# Side-chain swaps in a minibinder against a Jahgtovirus DNA endonuclease

The target is a DNA endonuclease from Jahgtovirus, possibly just one domain of it.

Target sequence: MSQVQTVKVYAEIKGFPNYSVAPDGEVFSINRGRPLKWYRGKGCERPHVTLFNNGVSSKLFVATLVAKAFVPNPKPNVYKYVRYKDGNSANNHWSNLEWCRNQTGSKYGKS

Starting binder: QQENAEFFEAVLQAMADMLERGERSAEAKEQVREIYERILRAQLRLNGKEQAEEFEKQYKKIMD

Every structure and binding effect described here is a computer prediction rather than a measurement.

## The binder's first two helices

The first variant combines A10W in helix 1 with A42R in helix 2. Neither alanine has known contacts, because the starting design, our first incumbent, cannot be placed reliably on the target. The pair is expected to hurt. Placement stays uncertain, so contacts cannot explain why.

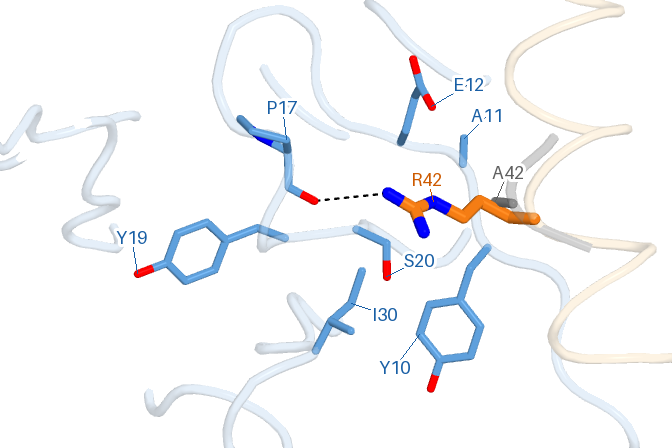
Binder swap A42R near target Y10, A11 and E12, with the old side chain gray, the new one orange and target residues blue. Here and below, any dashes link polar atoms that lie close in one sampled model; the text counts only contacts that most of the models share.

L46M replaces a helix 2 leucine that likewise has no defined partners. The prediction is about level, and the incumbent stays. The methionine does settle against target Y10 and F28, aromatic residues that suit a flexible, greasy side chain.

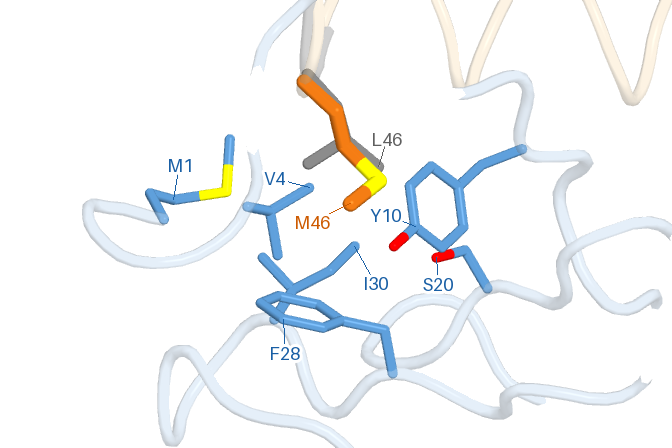
Binder swap L46M beside target Y10, S20, F28 and I30.

Q1E puts an acid at the binder's N-terminus, where the glutamine has no established contact. Predicted binding is essentially unchanged. The pose remains unresolved, and the swap is dropped.

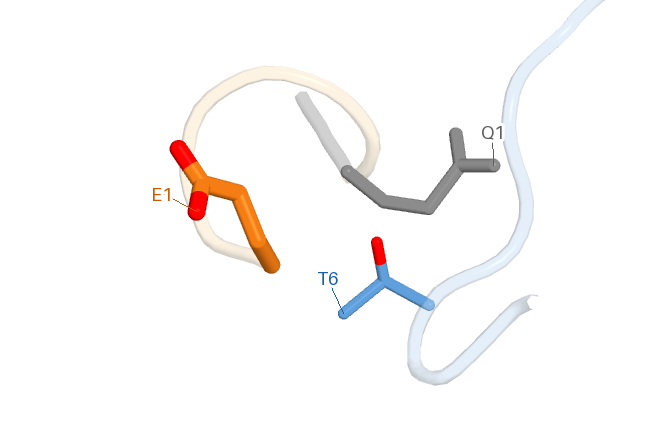
Binder swap Q1E near target T6, with the old binder laid onto the new pose.

Next, A42R, R45I and N47I change helix 2 together, all at positions without known partners. This variant comes out behind in the prediction. It has no dependable pose, and no single swap can be blamed.

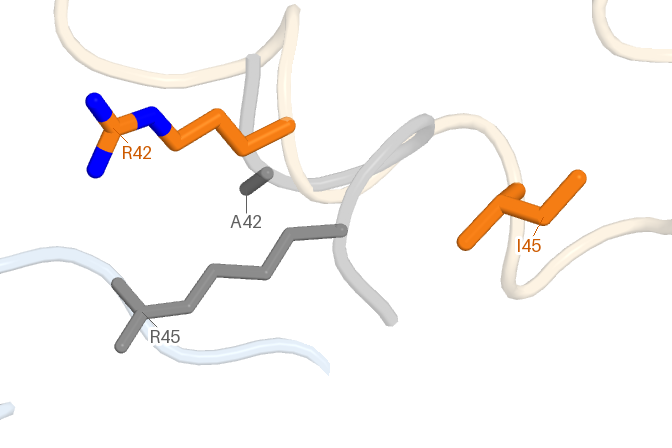
Binder swaps A42R and R45I, with the old binder laid onto the new pose and no target residue close enough to draw.

A10V and V11T in helix 1 are combined with A42L in helix 2, again with no original contacts to go on. The variant is predicted to bind more weakly, and its placement is still unclear. Every variant that enlarges A42 has fallen behind, though always with other swaps alongside.

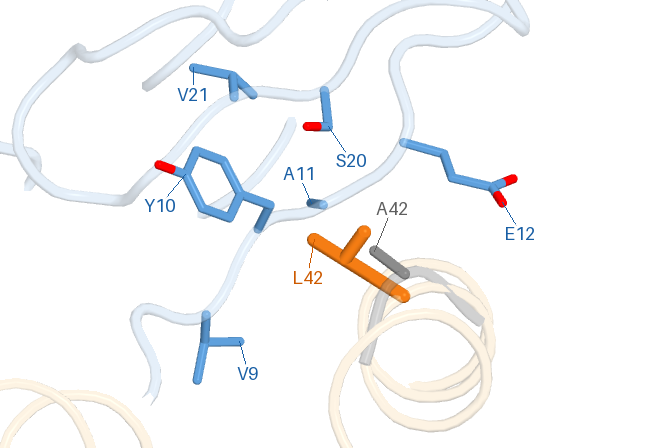
Binder swap A42L near target V9, Y10, A11 and E12.

A14P replaces a helix 1 alanine whose partners are undefined. The prediction hardly moves, so the starting design stays. Proline usually disrupts helices, but with neither pose trustworthy, this tie says little about tolerance.

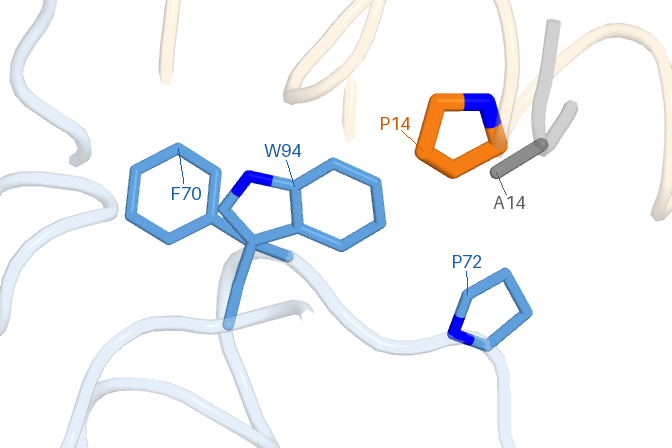
Binder swap A14P near target F70, P72 and W94.

F7E trades an aromatic ring in helix 1, also without assigned contacts, for a carboxylate. The swap is expected to help, and this variant becomes the incumbent. Binder E7 rests against target P23 and hydrogen-bonds to target H93 and W94. Both of those rings can donate hydrogen bonds, which phenylalanine is poorly equipped to accept, so glutamate probably helps fix the binder's orientation.

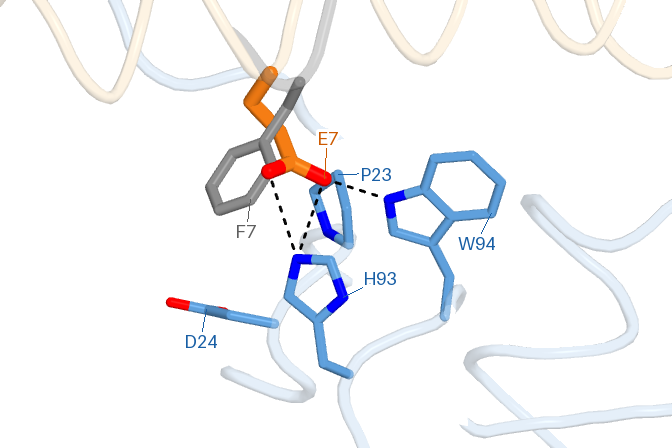
Binder swap F7E among target P23, D24, H93 and W94.

Q31H alters a helix 2 glutamine that hydrogen-bonds to the backbone of target N73. The two designs are about even in the prediction, and glutamine stays. Histidine only grazes N73, while binder Q51 and E54 lose their contacts with target V4. These interactions seem to contribute little here.

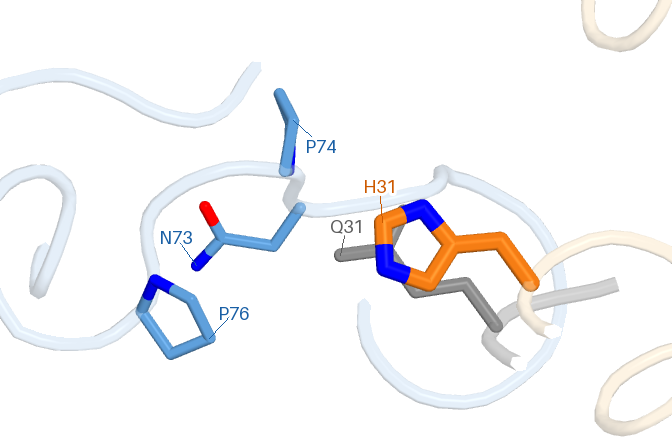
Binder swap Q31H beside target N73, P74 and P76.

E7T shortens the binder residue that touches target P23 and bonds to target H93 and W94. Weaker binding is predicted, so E7 stays. Threonine keeps the P23 contact but loses the hydrogen bonds, presumably because it cannot reach far enough. Contacts also shift elsewhere, with binder I35 meeting target P72 and binder L46 leaving target F28. Polarity alone appears insufficient at position 7.

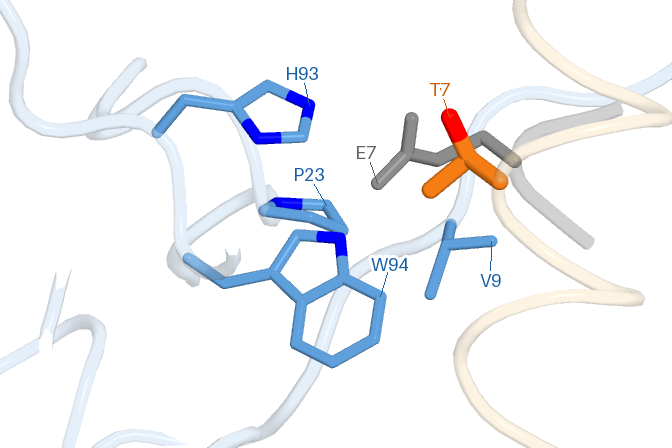
Binder swap E7T near target V9, P23, H93 and W94.

## The surface around target F70, F28 and P72

I39L changes a helix 2 isoleucine lying against target A11 and F70. It is expected to hurt, and isoleucine is retained. Leucine touches the same residues, while binder Q43 gains a backbone bond to target Y10 and binder Q51 loses one to target V4. These contacts do not clearly explain the result, though isoleucine's branching may fit the site better.

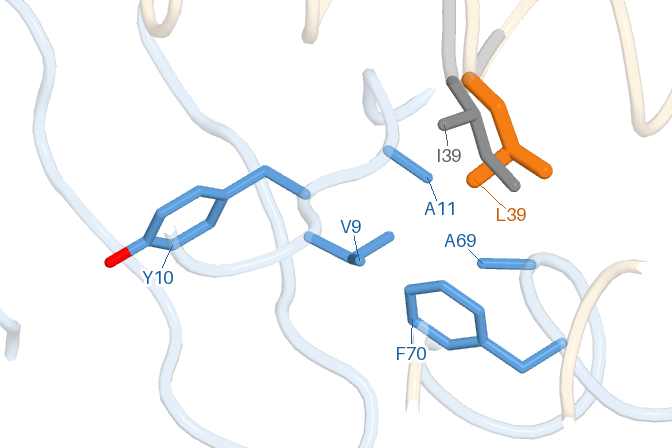
Binder swap I39L against target V9, A11 and F70.

The next variant carries N4S, V11I and L46F. In the incumbent, binder N4 bonds to the backbone of target T6 and touches target T6, V7 and K8. Binder V11 meets target F70, and binder L46 meets target Y10 and F28. The combination comes out ahead in the prediction and takes over.

Serine bonds to the backbone of target V7 instead, isoleucine extends to target W94, and phenylalanine adds target S20 and I30. Binder A14 also reaches target P72, and binder M18 reaches target N73 and P74, although helix 3 loses contact with target V4. Broader nonpolar contact is a plausible cause, but the swaps cannot be credited separately.

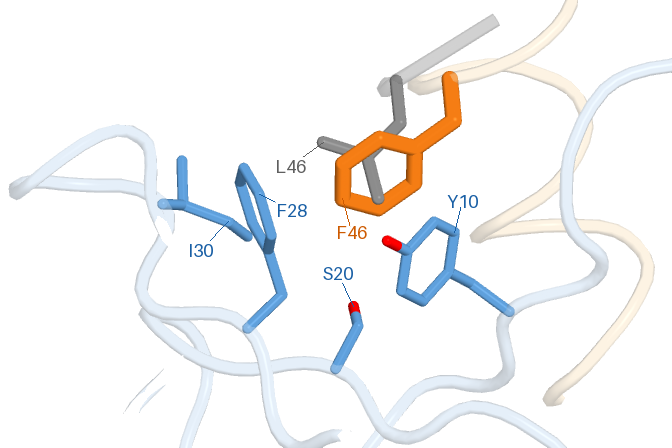
Binder swap L46F among target Y10, S20, F28 and I30.

S4N and F46M revisit two of those positions. Binder S4 touches target T6 and V7, bonding to the latter's backbone, while binder F46 covers target Y10, S20, F28 and I30. The variant is predicted to bind more tightly and becomes the incumbent, keeping I11.

Asparagine recovers the T6 backbone bond and the K8 contact, and methionine touches just target Y10 and F28. Binder A5 forms a backbone-to-backbone bond with target Q5, which binder F8 now also touches. The start of helix 1 may be better seated, though either swap could be responsible. Touching more residues from position 46 evidently does not guarantee a better prediction.

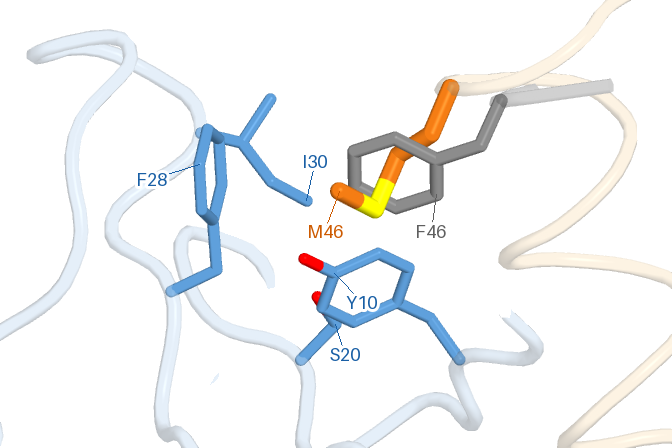
Binder swap F46M beside target Y10, S20, F28 and I30.

M18F replaces a helix 1 methionine that now touches only target P72. This variant comes out far ahead in the prediction and is carried forward. The ring spreads across target P72, N73 and P74, while binder F8 loses its contact with target Q5. Aromatic faces stack well against proline, and a rigid ring gives up less freedom on binding than methionine does, which may explain the large effect.

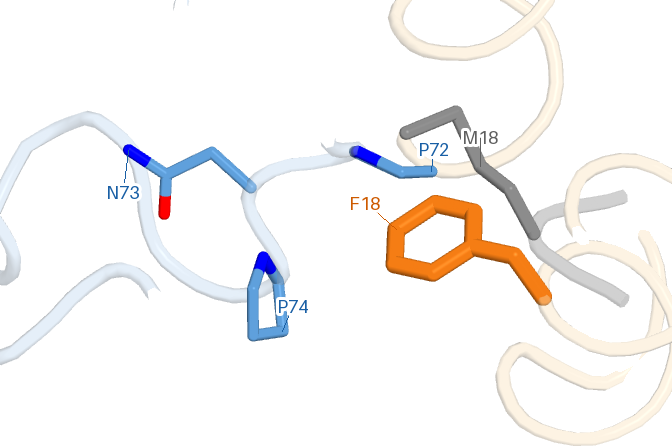
Binder swap M18F against target P72, N73 and P74.

## Helix 3 and the target's N-terminal end

R24Y changes a binder loop residue with no lasting target contact, and Q51F changes a helix 3 residue touching target V7. Together they make little predicted difference, so neither is kept. Tyrosine finds no stable partner, phenylalanine still meets only V7, and binder R38 loses contact with target E12. An aromatic ring seems to offer little without additional surface to cover.

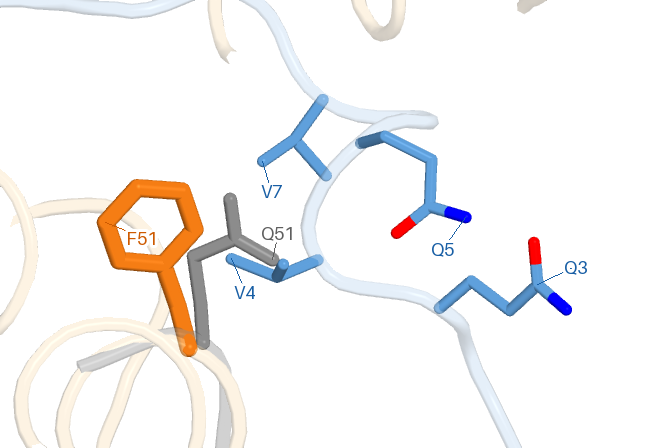
Binder swap Q51F near target Q3, V4, Q5 and V7.

E54A trims a helix 3 glutamate that leans on target V4. Predicted binding holds about steady, and the incumbent stays. Alanine merely brushes target Q5, but binder F8 and Q51 gain contacts with Q5, and binder I35 with target A69. The V4 contact is apparently dispensable, or these gains offset its loss.

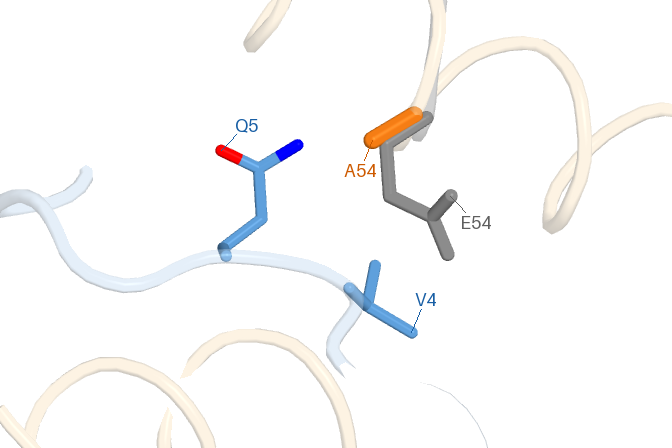
Binder swap E54A near target V4 and Q5.

E54F puts a ring in place of the same glutamate beside target V4. The variant falls behind in the prediction and is dropped. Phenylalanine touches V4 too, so the contacts do not explain the loss. Since alanine is tolerated, added bulk or exposed nonpolar surface is a likelier cause than the missing charge.

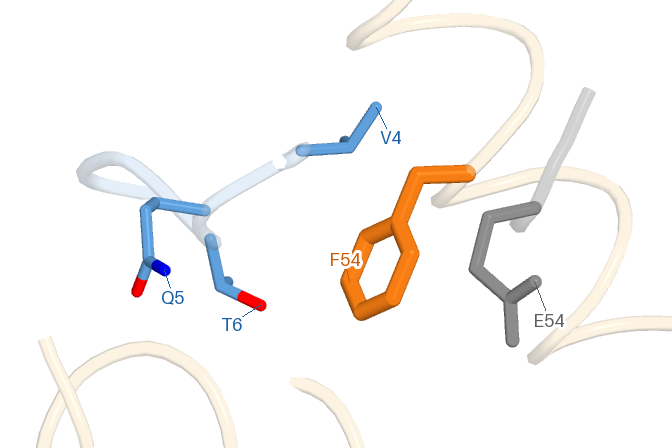
Binder swap E54F near target V4, Q5 and T6.

## The whole interface

The best design overall is the incumbent established by M18F. It differs from the start by F7E, V11I, M18F and L46M, has a confidently modelled interface, and is predicted to bind far more tightly.

Final binder: QQENAEEFEAILQAMADFLERGERSAEAKEQVREIYERILRAQLRMNGKEQAEEFEKQYKKIMD

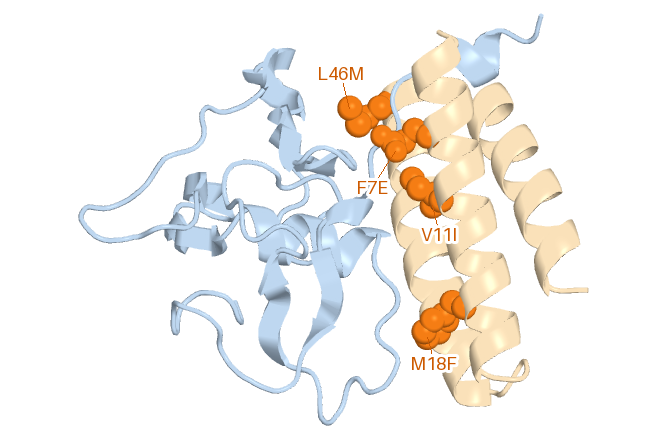
The final complex, with the target pale blue, the binder pale orange and side chains that differ from the start as orange spheres.

The predictions most clearly favor two features on binder helix 1: a glutamate at position 7 that reaches target H93 and W94, and an aromatic ring at position 18 across target P72, N73 and P74.

They also favor a nonpolar center. Binder I11 lies against target V9, P23, F70 and W94, binder I39 against target V9 and F70, and binder M46 against target Y10 and F28. Isoleucine is preferred over leucine at 39, while the support for I11 and M46 comes only from combined swaps. Around this center, binder N4 bonds to the backbone of target T6, and binder R41, never varied, forms a salt bridge with target E12.

The predictions argue against phenylalanine or threonine at binder position 7, phenylalanine at 54 and, more tentatively, anything larger than alanine at 42, which sits against target Y10 and A11. The swaps tried at 1, 24, 31 and 51 bring no predicted gain. Added bulk appears most useful where the target offers a matching surface.